Researcher: The target is a DUF6968 family protein from Methylobacterium, possibly just one domain of it.

Target sequence: MVIGVRVLTIRAPDGDVPVPVRLRAPEYADGHWICRYTIDWPEQPRDSFGAGADALQALHMAMQKIGLDLHVSAAHKAGA

Starting nanobody, numbered sequentially along its chain: QVQLVESGGGLVQAGGSLRLSCAASGFTSDIDYMAWYRQAPGKEREWVAAINDFDGSTKYADSVKGRFTISRDNAKNTVYLQMNSLKPEDTAVYYCYVVSYDDYWGQGTQVTVSA

Predicted starting complex, target first:
Amino acid sequence: MVIGVRVLTIRAPDGDVPVPVRLRAPEYADGHWICRYTIDWPEQPRDSFGAGADALQALHMAMQKIGLDLHVSAAHKAGA
Amino acid sequence: QVQLVESGGGLVQAGGSLRLSCAASGFTSDIDYMAWYRQAPGKEREWVAAINDFDGSTKYADSVKGRFTISRDNAKNTVYLQMNSLKPEDTAVYYCYVVSYDDYWGQGTQVTVSA
Repeated sequence: MVIGVRVLTIRAPDGDVPVPVRLRAPEYADGHWICRYTIDWPEQPRDSFGAGADALQALHMAMQKIGLDLHVSAAHKAGA
Repeated sequence: QVQLVESGGGLVQAGGSLRLSCAASGFTSDIDYMAWYRQAPGKEREWVAAINDFDGSTKYADSVKGRFTISRDNAKNTVYLQMNSLKPEDTAVYYCYVVSYDDYWGQGTQVTVSA
């Protein structure tokens, strides 16, 4: 179940391209909690997760990883 | 670069014991979760045991409770699986699984339990 969506916009030669960021509800499996997220980059989609000992911890880790993924992408693109 | 090095597998008679090790190196972020999975020929990979770094808690699949113990040596970034009272049904390739910023799988170590 998707519990959050944020749509980013990037400029491309053929116009603006939407990049949805989707966060899914935390799930318990295999002795831990995971909170999956996707970032639909046009060339290489990112599908990953945060992990934790409880649902809130997994959610927190997923949001931190989303922030890091977005920061790394922006820095790489800007040459910074 | 990230490396997972598994060891300790082999051939053992039913009722015997083995201790698996998975040495993790090259991580730039904290390790949050370490686990063992196994896969027998023709079967799906199944979870066996896990240790959560967040609180140190351990969890086990019902099929191995009371026989297997997962533990971690934080100084060496190494996770262990102590396997006691082994049964032929425990025969499988055992995989180390580690979650940090990304998740990683080991190449596997064969455990064969003869009757």

Modeller: All structures and binding outcomes here are computed predictions, not measurements.

Researcher: Is binding worse or better with the nanobody's asparagine 52 to aspartate and lysine 59 to asparagine?

Modeller: Worse, by prediction. In the parent, both CDR2 residues meet the target's loop at Gly31, Asn52 through a backbone hydrogen bond and Lys59 by packing. The candidate cannot be placed reliably. Adding negative charge and removing positive charge near target Asp30 may be unfavorable.

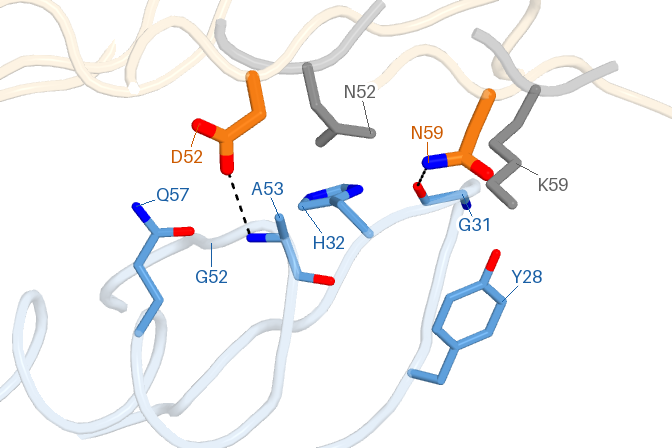
Asparagine 52 to aspartate and lysine 59 to asparagine near target Gly31 and His32, with old side chains gray, new ones orange and target residues blue. The close-ups each come from a single predicted structure, whose polar contacts are dashed; the description keeps to bonds found in a majority of the models.

Researcher: Does it bind better with phenylalanine 54 to aspartate and aspartate 102 to glycine?

Modeller: No, it is predicted to bind worse. Phe54 in CDR2 covers target Ala51, Gly52, Ala53 and Gln57, while Asp102 in CDR3 forms a salt bridge with target Arg46. The new position is uncertain, but losing either the ring or the charge could account for this.

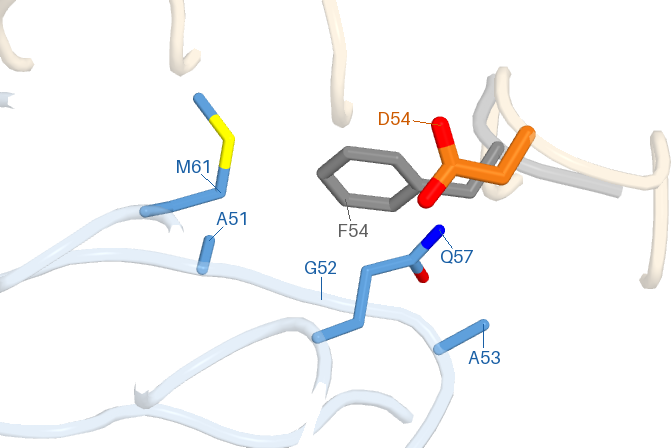
Phenylalanine 54 to aspartate, laid onto the parent's pose, near target Ala51, Ala53 and Gln57.

Researcher: Sort alanine 50 to valine with tyrosine 101 to aspartate: stronger, weaker or no change?

Modeller: A weaker predicted binder, with no dependable placement. Ala50 in CDR2 only grazes target Asp30. Tyr101 in CDR3 lies against the target's helical Lys65 and Leu68, hydrogen bonding to Lys65 and Asp69. Aspartate offers much less packing surface and might repel that Asp69.

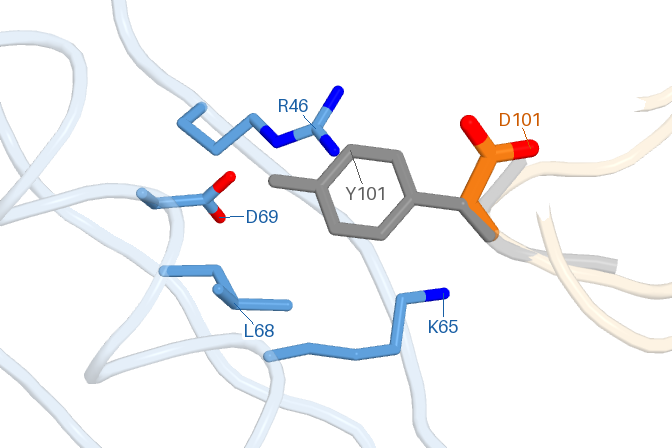
Tyrosine 101 to aspartate, laid onto the parent's pose, near target Lys65, Leu68 and Asp69.

Researcher: Any benefit from alanine 50 to valine, asparagine 52 to phenylalanine and valine 99 to lysine?

Modeller: None; the set is a predicted liability. It removes the amide bonding to target Gly31 and the CDR3 valine resting on target Phe49. The new contacts are unresolved, so no single substitution can be blamed.

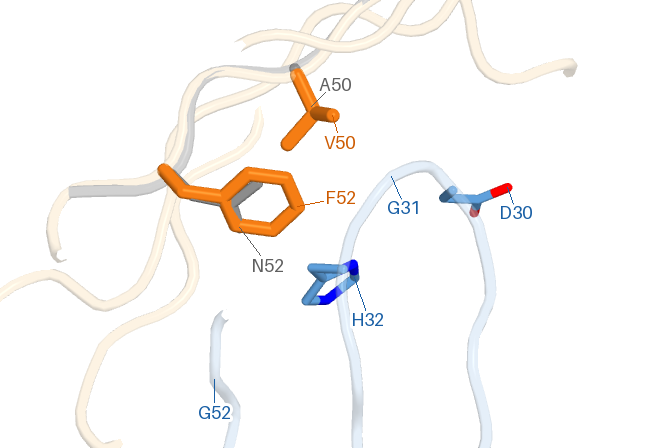
Asparagine 52 to phenylalanine and alanine 50 to valine, laid onto the parent's pose, near target Asp30, Gly31 and His32.

Researcher: Worse or better with tyrosine 33 to valine and tyrosine 97 to phenylalanine?

Modeller: Predicted worse, so the starting design remains the parent. Tyr33 in CDR1 bonds to the backbone of target Asp30 and leans on target His32; Tyr97 in CDR3 just brushes target Phe49. Valine may be too short to reach that histidine, though the candidate's placement is unreliable.

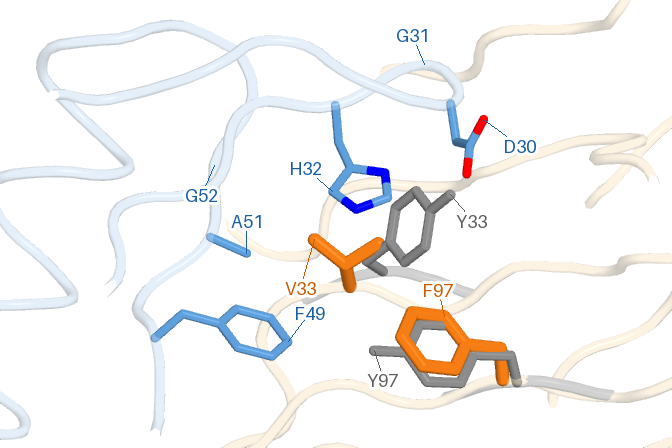
Tyrosine 33 to valine and tyrosine 97 to phenylalanine near target Asp30, His32 and Phe49.

Researcher: Does it bind better with tyrosine 33 to leucine and valine 99 to lysine?

Modeller: Yes, better in the prediction, and this becomes the parent. Leu33 gives up the hydrogen bond but packs against target His32 and Ala51. Lys99 keeps the contact with target Phe49, bonds to its backbone and to target Ser48, and touches target Lys65. Its long chain plausibly suits this strand by combining packing with a polar tip.

The binder's Asp32 also gains a backbone bond to target Ala51 and contact with target Met61, while its Asn52 and Phe54 shed some contacts. The credit belongs to the pair.

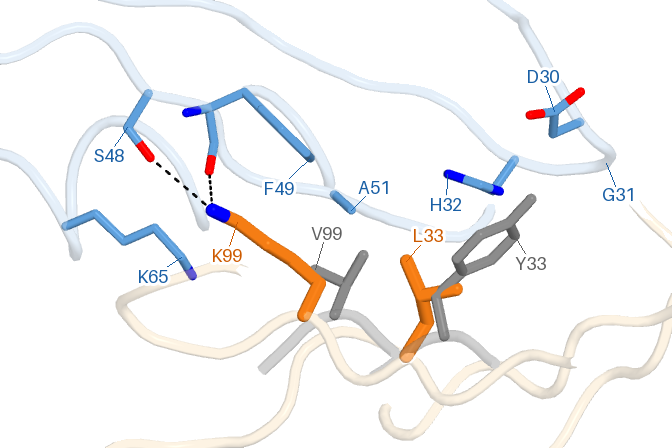
Valine 99 to lysine and tyrosine 33 to leucine near target His32, Ser48, Phe49 and Ala51.

Researcher: Which bin for alanine 50 to valine with asparagine 52 to phenylalanine: stronger, weaker or unchanged?

Modeller: Much weaker, as modelled. In this parent, Ala50 scarcely reaches target Asp30 and Asn52 rests on target Ala53. Both side chains grow and no trustworthy arrangement emerges. The contacts do not explain the drop.

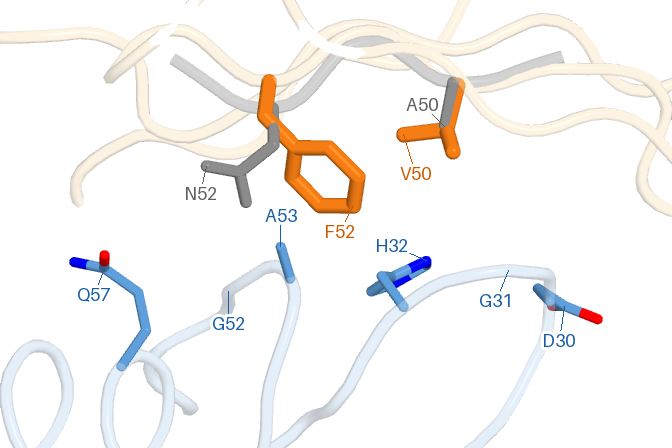
Asparagine 52 to phenylalanine and alanine 50 to valine near target Gly31, His32 and Ala53.

Researcher: Any benefit from leucine 33 to tyrosine and tyrosine 101 to tryptophan?

Modeller: None; the predicted penalty is large. Leu33 sits against target His32 and Ala51, and Tyr101 now against target Arg46, Leu68 and Asp69. Either bulkier replacement might disturb that fit, but the new geometry is too uncertain to tell.

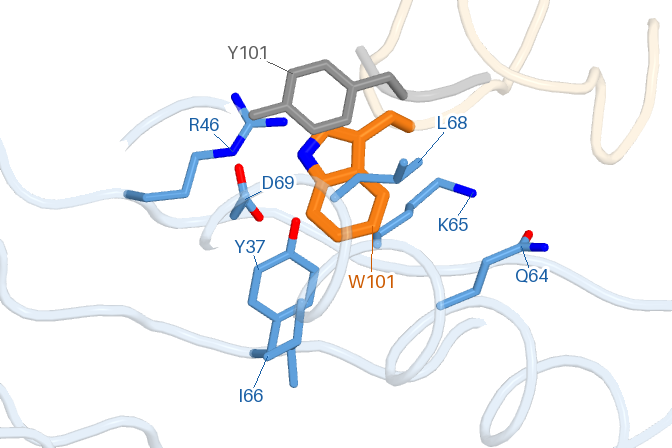
Tyrosine 101 to tryptophan, laid onto the parent's pose, near target Arg46, Leu68 and Asp69.

Researcher: Is binding worse or better with asparagine 52 to phenylalanine and tyrosine 97 to valine?

Modeller: Predicted better, and both carry forward. Where Asn52 meets only target Ala53, Phe52 spreads across target His32, Gly52 and Ala53. A flat ring plausibly suits the surface those small residues leave open. Val97 makes no lasting contact, where tyrosine makes little. The binder's Lys59 shifts from target Gly31 to a backbone bond with target Ala53, while its Trp47 and Lys99 each lose a hydrogen bond. Since Phe52 also appears in losing candidates, its value seems to depend on its neighbors.

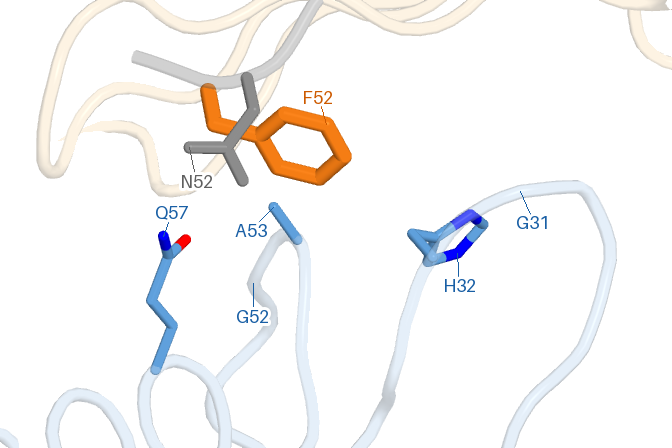
Asparagine 52 to phenylalanine near target His32, Gly52 and Ala53.

Researcher: Does it bind better with aspartate 32 to serine, leucine 33 to valine and phenylalanine 54 to serine?

Modeller: No, far worse by prediction, with no settled placement. Asp32 in CDR1 bonds to target Ala51 and forms a salt bridge with target Lys65. Leu33 covers target His32 and Ala51, and Phe54 target Gln57 and His60. Shrinking all three probably sacrifices both charge pairing and packing.

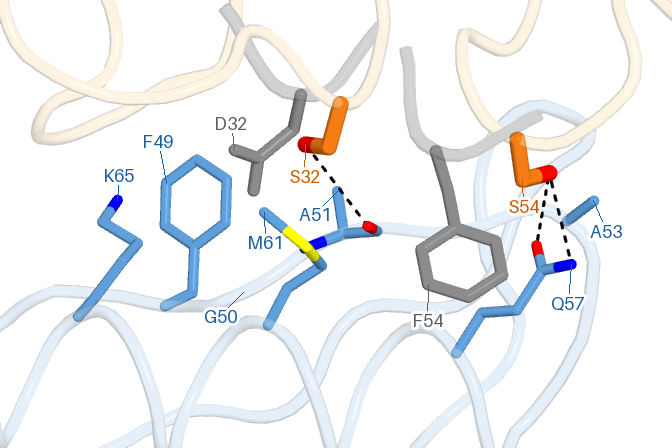
Aspartate 32 to serine and phenylalanine 54 to serine near target Ala51, Gln57 and Lys65.

Researcher: Stronger, weaker or no change for aspartate 32 to glutamate with tyrosine 101 to aspartate?

Modeller: Weaker, the prediction says. Glu32 keeps the backbone bond and salt bridge but loses packing on target Ala51 and Met61. Tyr101 lies against target Arg46 and Lys65 and bonds through its backbone to target Ser48, whereas Asp101 hardly reaches the surface. Negative charge appears a poor replacement for the ring, even near basic residues.

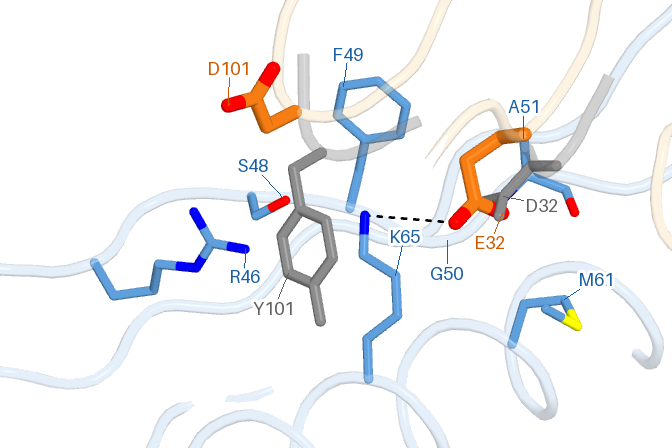
Aspartate 32 to glutamate and tyrosine 101 to aspartate near target Arg46, Ala51 and Lys65.

Researcher: Any benefit from leucine 33 to valine and aspartate 55 to glutamate?

Modeller: None; they are expected to weaken binding. Val33 retains target Ala51 but loses target His32, consistent with being too short. In CDR2, Asp55 hydrogen bonds to target Gln57, while the longer Glu55 finds no stable partner. Either loss could matter.

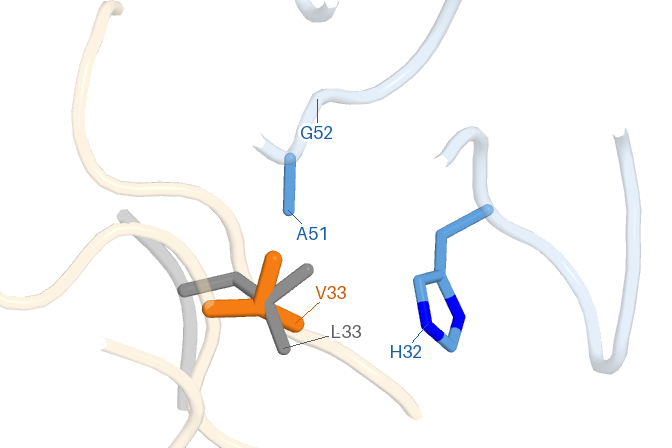
Leucine 33 to valine near target His32 and Ala51.

Researcher: Worse or better with alanine 50 to valine, serine 100 to phenylalanine and aspartate 103 to asparagine?

Modeller: Better, as computed, making this the parent. In CDR3, Phe100 trades serine's backbone bond to target Lys65 for packing, plausibly along that lysine's hydrocarbon stem. Neutral Asn103 settles against target Phe49, which aspartate only skims. Val50 just reaches target Gly31. The binder's Lys99 gains a bond to target His32, though contacts with target Met61 and His60 lapse. No substitution's share is isolated.

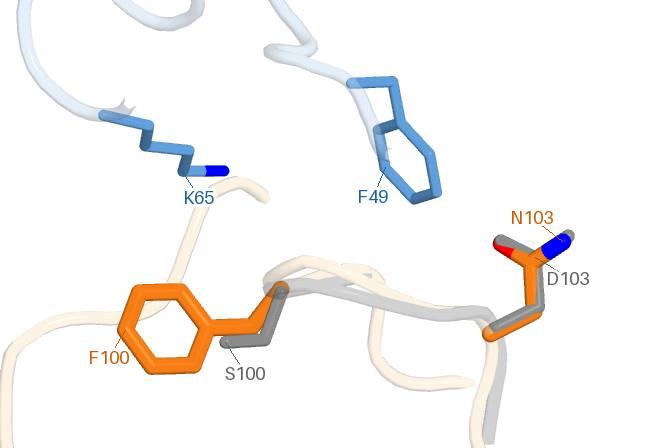
Serine 100 to phenylalanine and aspartate 103 to asparagine near target Phe49 and Lys65.

Researcher: Does it bind better with aspartate 32 to glutamate, phenylalanine 100 to leucine and tyrosine 101 to threonine?

Modeller: No, predicted binding is far worse. All three parent residues engage target Lys65, one by salt bridge and two by packing. Removing both rings while lengthening the acid may undo that cluster, although the candidate's own contacts are unclear.

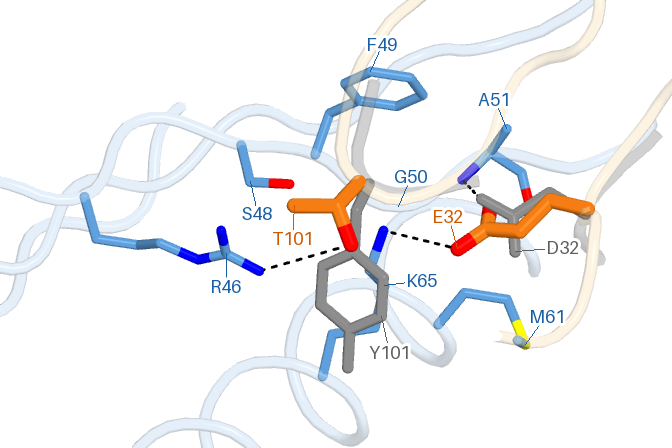
Tyrosine 101 to threonine and aspartate 32 to glutamate near target Ser48, Ala51 and Lys65.

Researcher: Sort phenylalanine 54 to tryptophan with tyrosine 101 to proline: stronger, weaker or no change?

Modeller: A much weaker predicted binder, and one that cannot be positioned with confidence. Phe54 rests on target Gln57, where tryptophan may fit poorly. Proline removes the aromatic ring against target Lys65 and, lacking an amide hydrogen, could disrupt the backbone bond to target Ser48.

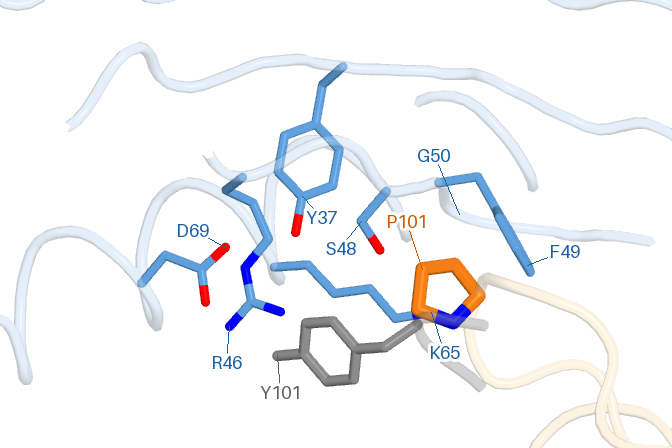
Tyrosine 101 to proline, laid onto the parent's pose, near target Ser48 and Lys65.

Researcher: Any benefit from valine 50 to isoleucine and tyrosine 101 to phenylalanine?

Modeller: No predicted benefit or harm, so the parent stays. Ile50 packs more fully, against target Gly31 and His32. Phe101 retains target Ser48 and Lys65 and adds target Arg46 and Leu68, but the binder's Lys59 loses its bond to target Ala53. The tyrosine hydroxyl seems dispensable here.

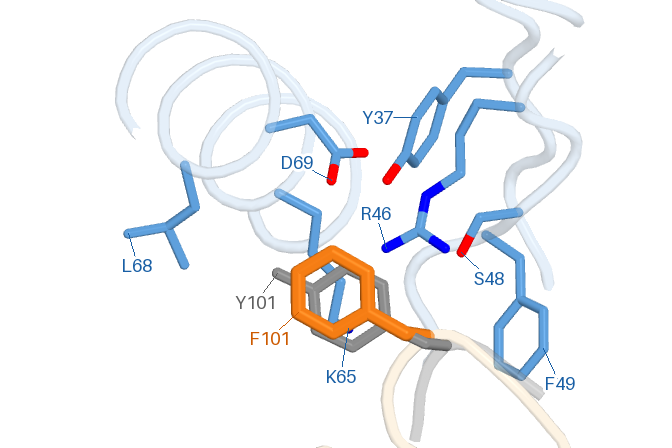
Tyrosine 101 to phenylalanine near target Arg46, Ser48, Lys65 and Leu68.

Researcher: Which design is best overall?

Modeller: The one carrying Leu33, Val50, Phe52, Val97, Lys99, Phe100 and Asn103. It is predicted to bind far better than the start, with moderate confidence in its interface.

Final sequence: QVQLVESGGGLVQAGGSLRLSCAASGFTSDIDLMAWYRQAPGKEREWVAVIFDFDGSTKYADSVKGRFTISRDNAKNTVYLQMNSLKPEDTAVYYCVVKFYDNYWGQGTQVTVSA

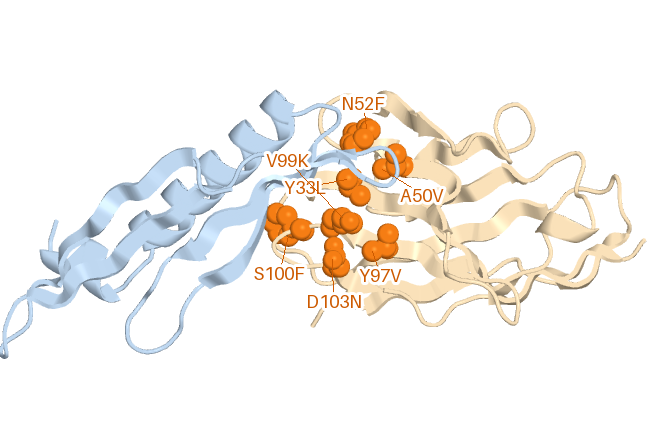
The final complex, with the target pale blue, the binder pale orange and side chains that differ from the start as orange spheres.

Researcher: What does this target want from a binder?

Modeller: The predictions favor surrounding target Lys65 with the binder's Asp32, Phe100 and a tyrosine or phenylalanine at 101, whose backbone bonds to target Ser48. They favor Leu33, Phe52 and Lys99 around target His32, with Lys99 and Asn103 against target Phe49. Phe54 covers target Gln57, while framework Tyr37 and Trp47, with Lys59, hold the target loops at Asp30, Gly31 and Ala53; the framework pair is never varied.

They disfavor candidates with valine at 33, serine or glutamate at 32, replacements for Phe54, or aspartate, threonine, proline or tryptophan at 101. Every candidate combines substitutions, so these preferences are inferred and may depend on context.